# A minibinder for a DUF559 domain-containing protein

An arginine stands out on one strand of this target, a DUF559 domain-containing protein from Sphingomonadales. The starting binder, 64 residues with three helices, meets it through packing, hydrogen bonds and a salt bridge. All structures and binding outcomes here are computed predictions, with no affinity measurements behind them.

Target: MRRDMPEPERRLWQELRGSRLGGFKFRRQVVIGNRIVDFFCPAKGLVIEVDGDTHDPEEDTKRDMAMFRDHAFTTLRFTNHQVIRNLDGVLEKLKSVLDETADRWPSGSNHHPQTPSSEEEGAF

Starting binder: QEDEPLSEEEKELYIKSFFNFLRKNGKGKSKKEKIEFFENFLKQFDIDPEHVKYYKELLEPYKQ

Predicted starting complex, target first:
Amino acid sequence: MRRDMPEPERRLWQELRGSRLGGFKFRRQVVIGNRIVDFFCPAKGLVIEVDGDTHDPEEDTKRDMAMFRDHAFTTLRFTNHQVIRNLDGVLEKLKSVLDETADRWPSGSNHHPQTPSSEEEGAF
Amino acid sequence: QEDEPLSEEEKELYIKSFFNFLRKNGKGKSKKEKIEFFENFLKQFDIDPEHVKYYKELLEPYKQ
């Protein structure tokens, strides 16, 4: 690994990797916009953050609103304590949210619902 | 420990995020300066290896 993962994040990743939670694919340490998010489910547009003891709720709210405003991704946050002390509850909540969230790319479609724009690639 | 390769659907999502990053963090900078900033950003953090690979491929045409 390029660096050690904090224990709460490591415990959660062990349950998410390899599509272990309900068959949903997660990636860890994903760049979205100007942020690196802990975990991300691409099919659902769902960001998962495990908050440390030093997080600022007002800054978290601003970051989550920006994530939704800029990318249409929602954020689900858990504390270190929840992950360490109640991992089963975290997984149950996460599974519920995943089941209730519509897929971004429905399977069985032969058309691309979104096509990258060359104007977006050239306009930076 | 190797992550699954990016799907085409994921690539479409990440390419939009990639260019948004460059625009937002590079306002007032040249394209070259934006690319250097982003490459340094990728070096400093433990980013998903498949994302790093894809972003480097996207940058190659603009490094000339």
């Amino acid at each position: 690994m390029r660096r050690d993962m904090p224990e709460p994040e490591r415990r959660l990743w062990q349950e998410l990797r390899g599509s272990r939670l309900g068959g949903f694919k997660f990636r860890r340490q994903v760049v979205i916009g100007n942020r690196i998010v802990d975990f991300f489910c691409p099919a659902k547009g769902l960001v998962i953050e495990v908050d440390g003891d030093t997080h600022d709720p007002e800054e978290d709210t601003k970051r989550d609103m920006a994530m939704f405003r800029d990318h249409a991704f929602t954020t689900l946050r858990f504390t270190n304590h929840q992950v360490i002390r109640n991992l089963d509850g975290v997984l149950e909540k996460l599974k519920s949210v995943l089941d209730e969230t519509a897929d971004r790319w429905p399977s069985g479609s032969n058309h691309h619902p979104q096509t990258p724009s060359s104007e977006e690639e050239g306009a930076f | 420990q190797e992550d699954e390769p990016l799907s085409e659907e994921e690539k479409e999502l990440y390419i939009k995020s990639f260019f948004n990053f460059l625009r937002k963090n590079g306002k007032g900078k040249s394209k070259k300066e934006k690319i250097e900033f982003f490459e340094n950003f990728l070096k400093q953090f433990d980013i998903d290896p498949e994302h790093v690979k894809y972003y480097k491929e996207l940058l190659e045409p603009y490094k000339q």

That arginine is target Arg27. Its strand continues through Val30 and Val31, with Ile36 nearby. The target also offers an aromatic patch of Phe40, Phe73 and Trp105, and an acidic tail ending in Phe124. Each mutant is made from, and compared with, the best design so far, the incumbent.

## The strand and the aromatic patch

D48S+H51Y changes binder Asp48, whose backbone pairs with that of target Gln29, and His51, which rests on target Val30. The mutant is predicted to bind worse and is dropped. It cannot be placed reliably on the target, so no contacts explain the loss.

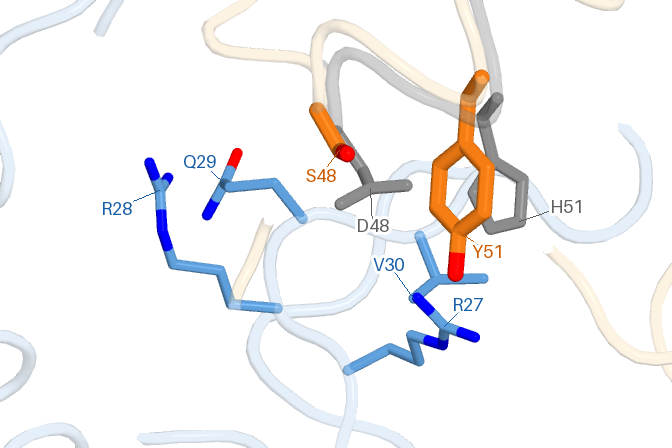
D48S+H51Y beside target Arg27 to Val30, with old side chains gray, new ones orange and target residues blue. Here and below, any dashes link polar atoms that lie close in one sampled model; the text counts only contacts that most of the models share.

E9F+F19Y+F45N+H51L alters residues that touch, respectively, target Trp105, Glu121 and Phe124, Ile36, and Val30. The calculation strongly favors it, and it becomes the incumbent. In a shifted pose, Phe9 meets target Phe73, Arg104 and Trp105, and Tyr19 meets target Pro116 and Glu120. Asn45 adds a backbone hydrogen bond to target Gln29, and Leu51 covers target Val30 and Val31. Broader hydrophobic packing probably helps, though no single mutation can take the credit.

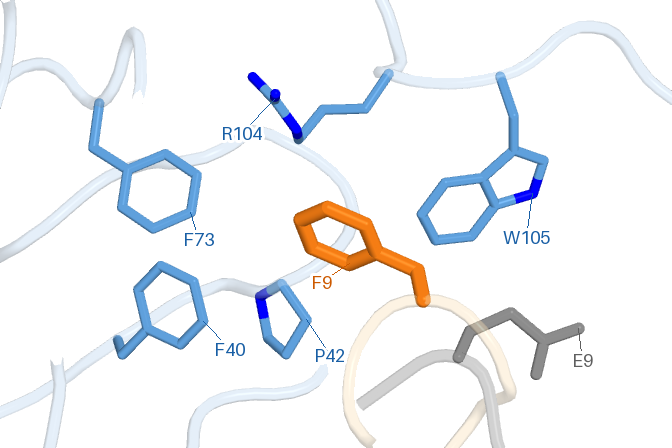
E9F with target Phe73, Arg104 and Trp105.

In K24E+F41W, the outgoing lysine grazes target Asn34 and the phenylalanine lies against target Val31 and Ile36. The pair is predicted to boost binding and is carried forward. Glu24 finds no lasting partner, while Trp41 keeps the phenylalanine's neighbors, perhaps covering them more fully with its larger ring system.

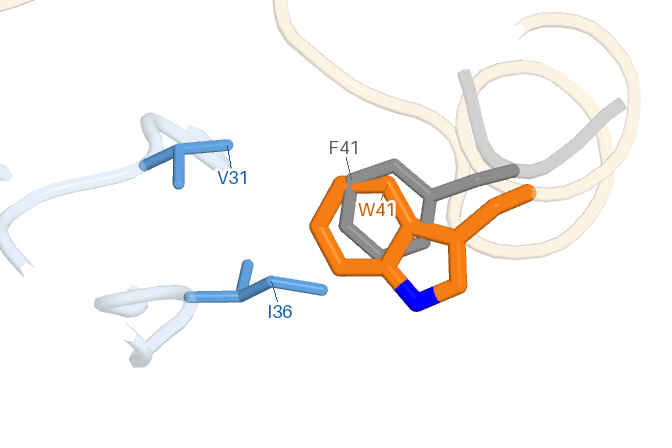
F41W with target Val31 and Ile36.

E2D+Y55F shortens a glutamate salt-bridged to target Arg17 and removes the hydroxyl from a tyrosine that only brushes target Val31. Expected to be a stronger binder, this mutant takes over. Asp2 keeps the bridge and adds a backbone hydrogen bond to target Lys25, while Phe55 settles against target Val31. Either the added bond or the more apolar packing could account for the gain.

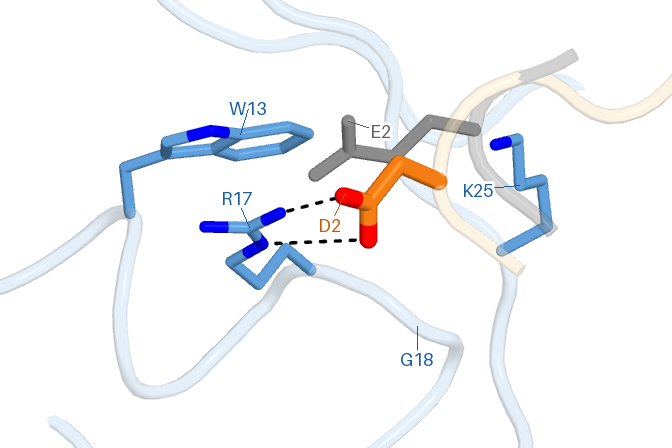
E2D near target Arg17 and Lys25.

## Around target Val31 and Ile36

I15R+I47V replaces Ile15, which has no consistent target contact, and Ile47, which sits on target Val31 and Ile36. Predicted binding is essentially unchanged, so the incumbent stays. Arg15 skims target Pro116, and Val47 retains only target Val31. A smaller branched hydrophobe seems tolerable here.

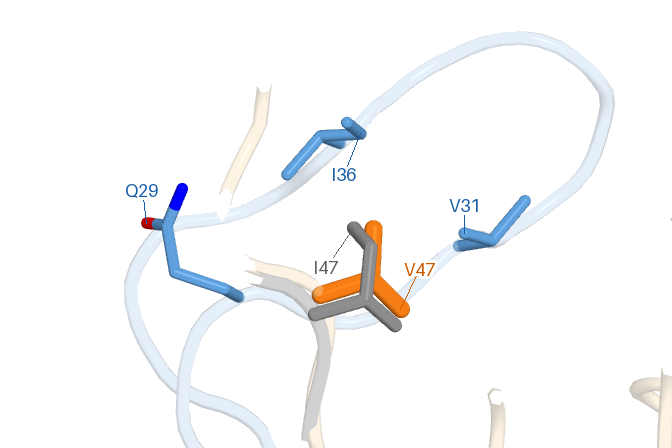
I47V with target Gln29, Val31 and Ile36.

W41F+N45F restores two starting residues. Trp41 covers target Val31 and Ile36, while Asn45 touches the same isoleucine and bonds through its backbone to target Gln29. The reversion is disfavored by the calculation and set aside. Phe41 keeps the same partners, and Phe45 touches target Met1 and Ile36 without the hydrogen bond. The smaller ring at 41 or the altered loop could be responsible.

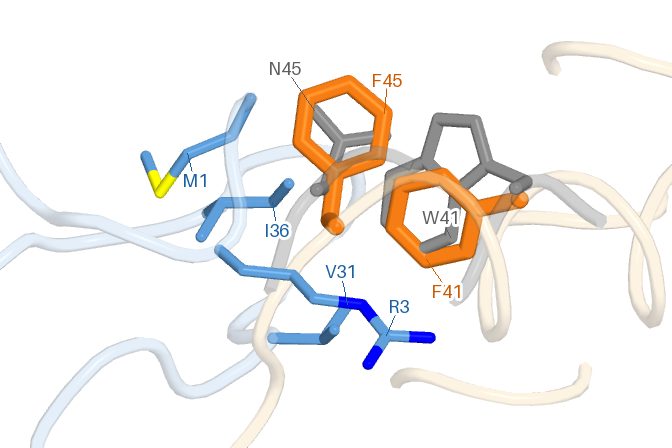
W41F+N45F with target Met1, Val31 and Ile36.

I47N+Y62L exchanges the isoleucine on target Val31 and Ile36, along with a tyrosine on target Phe124. This mutant is expected to be a much weaker binder and is discarded. The pose moves, Asn47 makes only glancing contact with target Trp13 and Arg28, and Leu62 has no stable partner. Since valine is tolerated at 47, a polar amide probably suits that apolar surface poorly, although losing the tyrosine may also count.

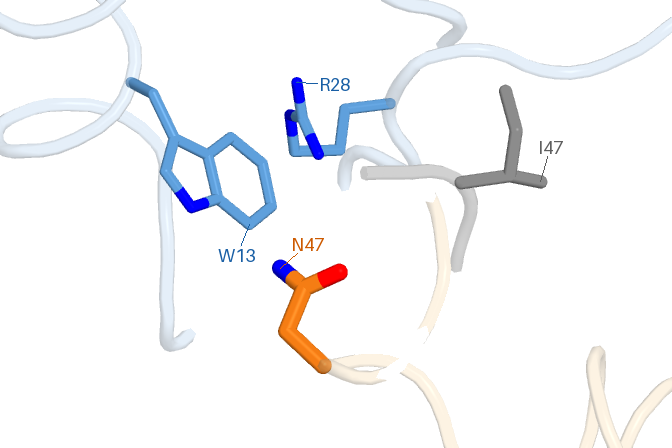
I47N near target Trp13 and Arg28, with the old binder laid onto the new pose.

## The strand backbone and its surroundings

E12P+I15R+L22I+D48N spans the first helix and a loop. Glu12 grazes target Pro113, Ile15 lacks a regular partner, and Leu22 touches target Phe124. Asp48 forms a salt bridge with target Arg27 and pairs with the backbone of target Gln29. The combination is predicted to bind better and becomes the incumbent. Arg15 now bridges to target Glu121, while Asn48 keeps the pairing and bonds to the backbone of target Arg28. Pro12 makes no steady contact, Ile22 stays on target Phe124, and binder Asp3 gains bridges to target Lys25 and Arg27. This reorganized polar network may explain the gain, but no mutation is isolated.

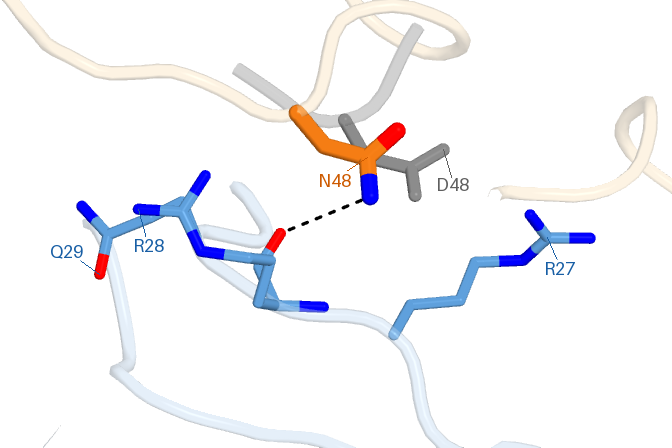
D48N with target Arg27, Arg28 and Gln29.

L13F+D46N enlarges a leucine lying on target Phe40 and Phe73, and neutralizes an aspartate that bridges to target Arg28 and bonds to target Gln29. It is predicted to diminish binding sharply, and the incumbent stands. Phe13 leaves target Phe40, touching Ile32, His71 and Phe73, while Asn46 keeps only marginal contacts. The ring may fit the leucine's niche poorly, and an amide cannot replace the salt bridge.

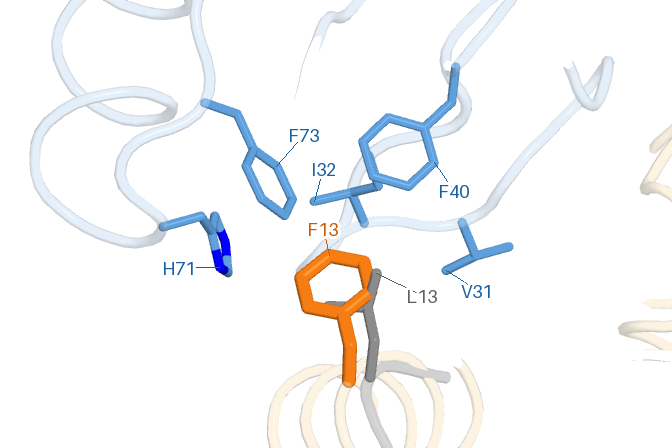
L13F among target Ile32, Phe40, His71 and Phe73.

In D2E+Y14F+D46T+N48W, Asp2 starts out brushing target Arg17 and Tyr14 rests on target Val30, while Asp46 and Asn48 engage target Arg28 and Gln29. The calculation strongly disfavors the set, so none is kept. Glu2 bridges to target Arg28 and Phe14 stays on target Val30, but Thr46 merely leans on target Gln29. Trp48 keeps the backbone pairing and lies over target Arg27 and Val30, while binder Asp3 loses its bridges. Removing the charge at 46 is again a plausible contributor.

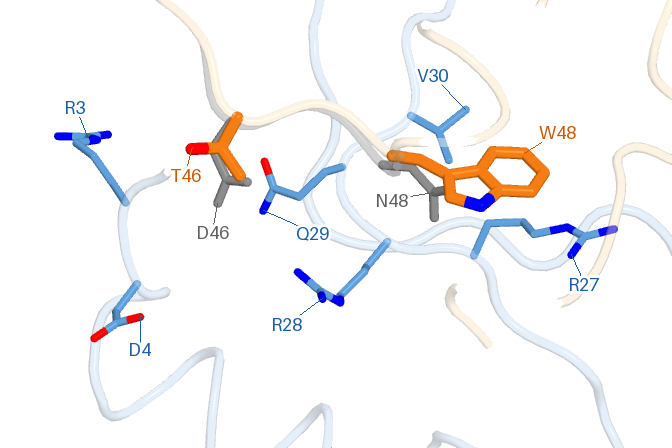
D46T+N48W along target Arg27 to Val30.

S17V+E50S replaces a serine hydrogen-bonded to the backbone of target Val31 and Gly33, and a glutamate at the fringe of target Arg27. The mutant is predicted to bind far worse and goes no further. Ser50 remains peripheral, and Val17 touches target Val31 and Ile32 without those bonds. The missing hydroxyl is the likeliest cause, since even a hydrophobic stretch has backbone groups that need polar partners.

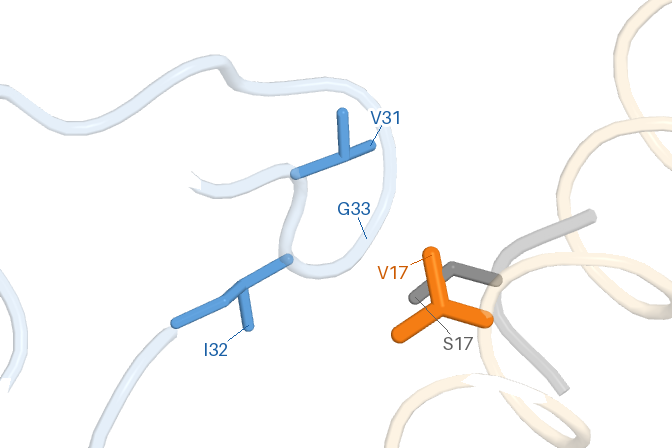
S17V with target Val31, Ile32 and Gly33.

## Across the face, from strand to tail

D3A+F18N+E24R+F55N changes the aspartate bridging target Lys25 and Arg27, plus residues resting on target Phe124, Asn34 and Val31, respectively. A much weaker binder is expected, and the incumbent remains. No dependable pose emerges, so new contacts cannot be read. Making two phenylalanines polar could damage the binder's own core as well as its interface.

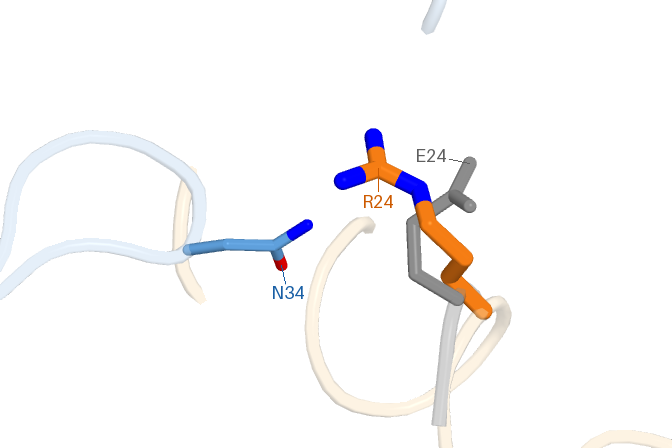
E24R near target Asn34, with the mutant laid onto the earlier design's pose.

D2E+F9E+W41F+I47V acts on the light contact with target Arg17, the ring on target Trp105, and two residues over target Val31 and Ile36. It is disfavored by the calculation and left behind. Glu2 has no persistent partner, Glu9 and Phe41 keep their predecessors' neighbors, and Val47 loses target Ile36. Thinner hydrophobic coverage is a reasonable reading.

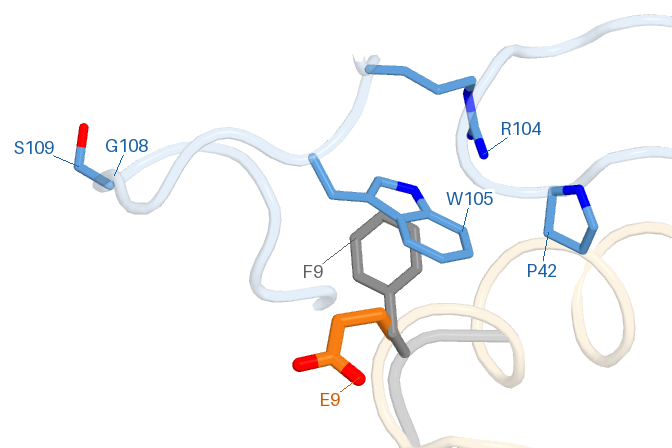
F9E with target Pro42, Arg104 and Trp105.

For R15K+N20E+I47V+L59I, the starting contacts are Arg15's bridge to target Glu121, Asn20's slight touch on target Gly33 and Asn34, Ile47 on target Val31 and Ile36, and Leu59 on target Phe124. The calculation has no clear preference, so the incumbent is retained. Lys15 and Ile59 lose regular contact, Glu20 meets target Gly33, and Val47 keeps the isoleucine's partners. The bridge from position 15 thus appears dispensable, unless the other mutations compensate.

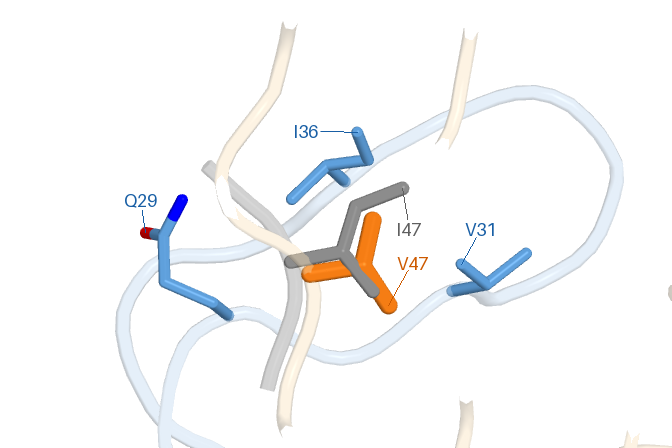
I47V beside target Gln29, Val31 and Ile36.

P5I+E10R+I35K+L51F alters Pro5, whose backbone bonds to target Arg27, and Glu10, which bridges to that arginine and touches target Pro42 and Trp105. Ile35 lies on target Phe124, and Leu51 on target Val30 and Val31. These mutations are predicted to diminish binding greatly and are rejected. Without a trustworthy pose, the cause is conjecture. Arg10 may repel target Arg27, and an aromatic residue at 51 also accompanies the uncertain placement of D48S+H51Y.

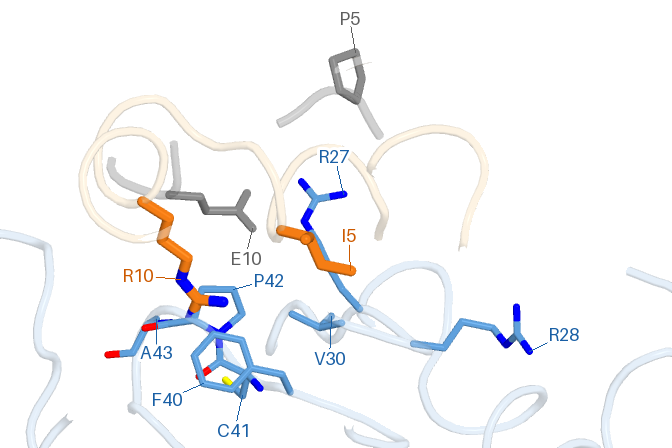
P5I+E10R near target Arg27, Phe40 and Pro42, with the mutant laid onto the earlier design's pose.

F18L+I35L changes two residues that both lie against target Phe124. The pair is predicted to bind worse and is not adopted. Leu35 maintains its contact but Leu18 does not, suggesting that position 18 benefits from the reach of an aromatic ring.

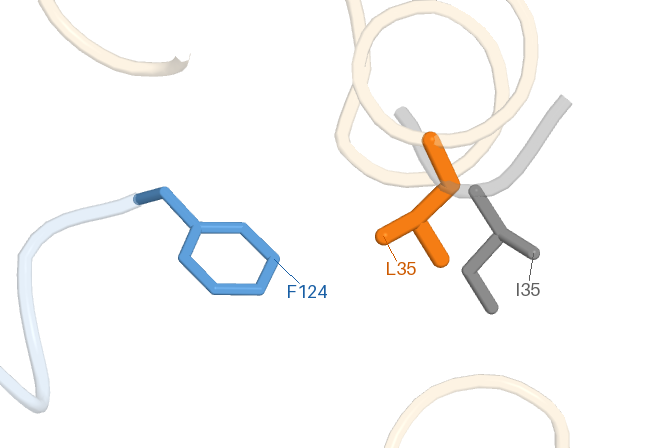
I35L with target Phe124.

N48Y+Y62V replaces the asparagine bonded to the backbone of target Arg28 and Gln29, and the tyrosine on target Phe124. This mutant is expected to be a weaker binder, leaving the incumbent in place. Val62 still touches target Phe124. Tyr48 keeps the backbone pairing and spreads over target Trp13, Arg27, Arg28 and Val30, yet the bond to target Arg28 and the bridges from binder Asp3 disappear. As with tryptophan at 48, extra packing may not repay the lost polar contacts.

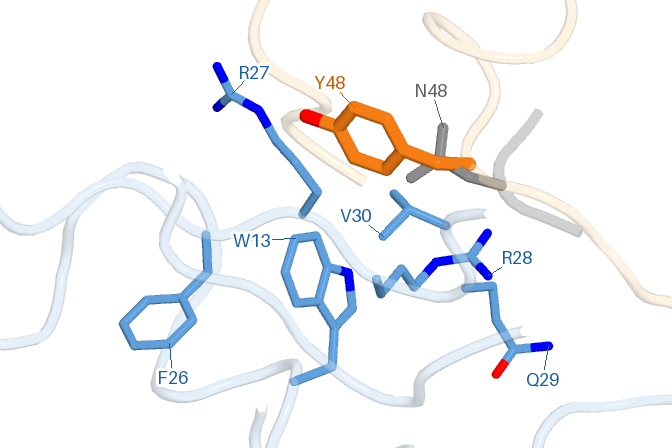
N48Y with target Trp13 and Phe26 to Val30.

## The whole interface

The best design is the incumbent established by E12P+I15R+L22I+D48N, which also carries E2D+E9F+F19Y+K24E+F41W+F45N+H51L+Y55F. It is predicted to bind far better than the start, and its interface is modelled with confidence.

Final binder: QDDEPLSEFEKPLYRKSFYNFIRENGKGKSKKEKIEFFENWLKQNDINPELVKYFKELLEPYKQ

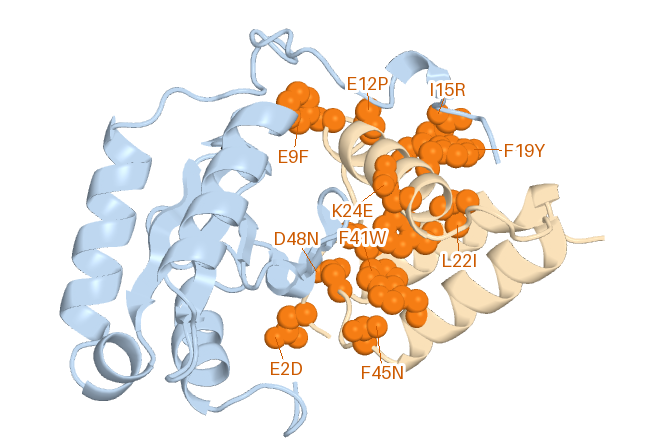
The final complex, with the target pale blue, the binder pale orange and side chains that differ from the start as orange spheres.

The predictions favor a binder that satisfies both the polar and the apolar parts of the target strand, though every mutant combines changes and single-position preferences remain inferences. On the polar side, they favor acids at binder positions 3, 10 and 46, facing target Lys25, Arg27 and Arg28. Small hydrogen-bonding side chains, serine at 17 and asparagine at 48, suit the exposed target backbone.

On the apolar side, they favor binder Trp41, Leu51, Phe55 and isoleucine or valine at 47 over target Val30, Val31 and Ile36, with binder Asn45 alongside. Binder Phe9 and Leu13 suit the aromatic patch, while Phe18, Ile35 and Tyr62 gather around target Phe124. Binder positions 15, 20 and 59 seem more forgiving.

The disfavored combinations suggest what to avoid in the binder: neutralizing or reversing those acids, removing the hydroxyl at 17, placing bulky rings at 13, 48 or 51, shrinking the rings at 18, 41 or 62, and putting polar side chains at 47 or 55.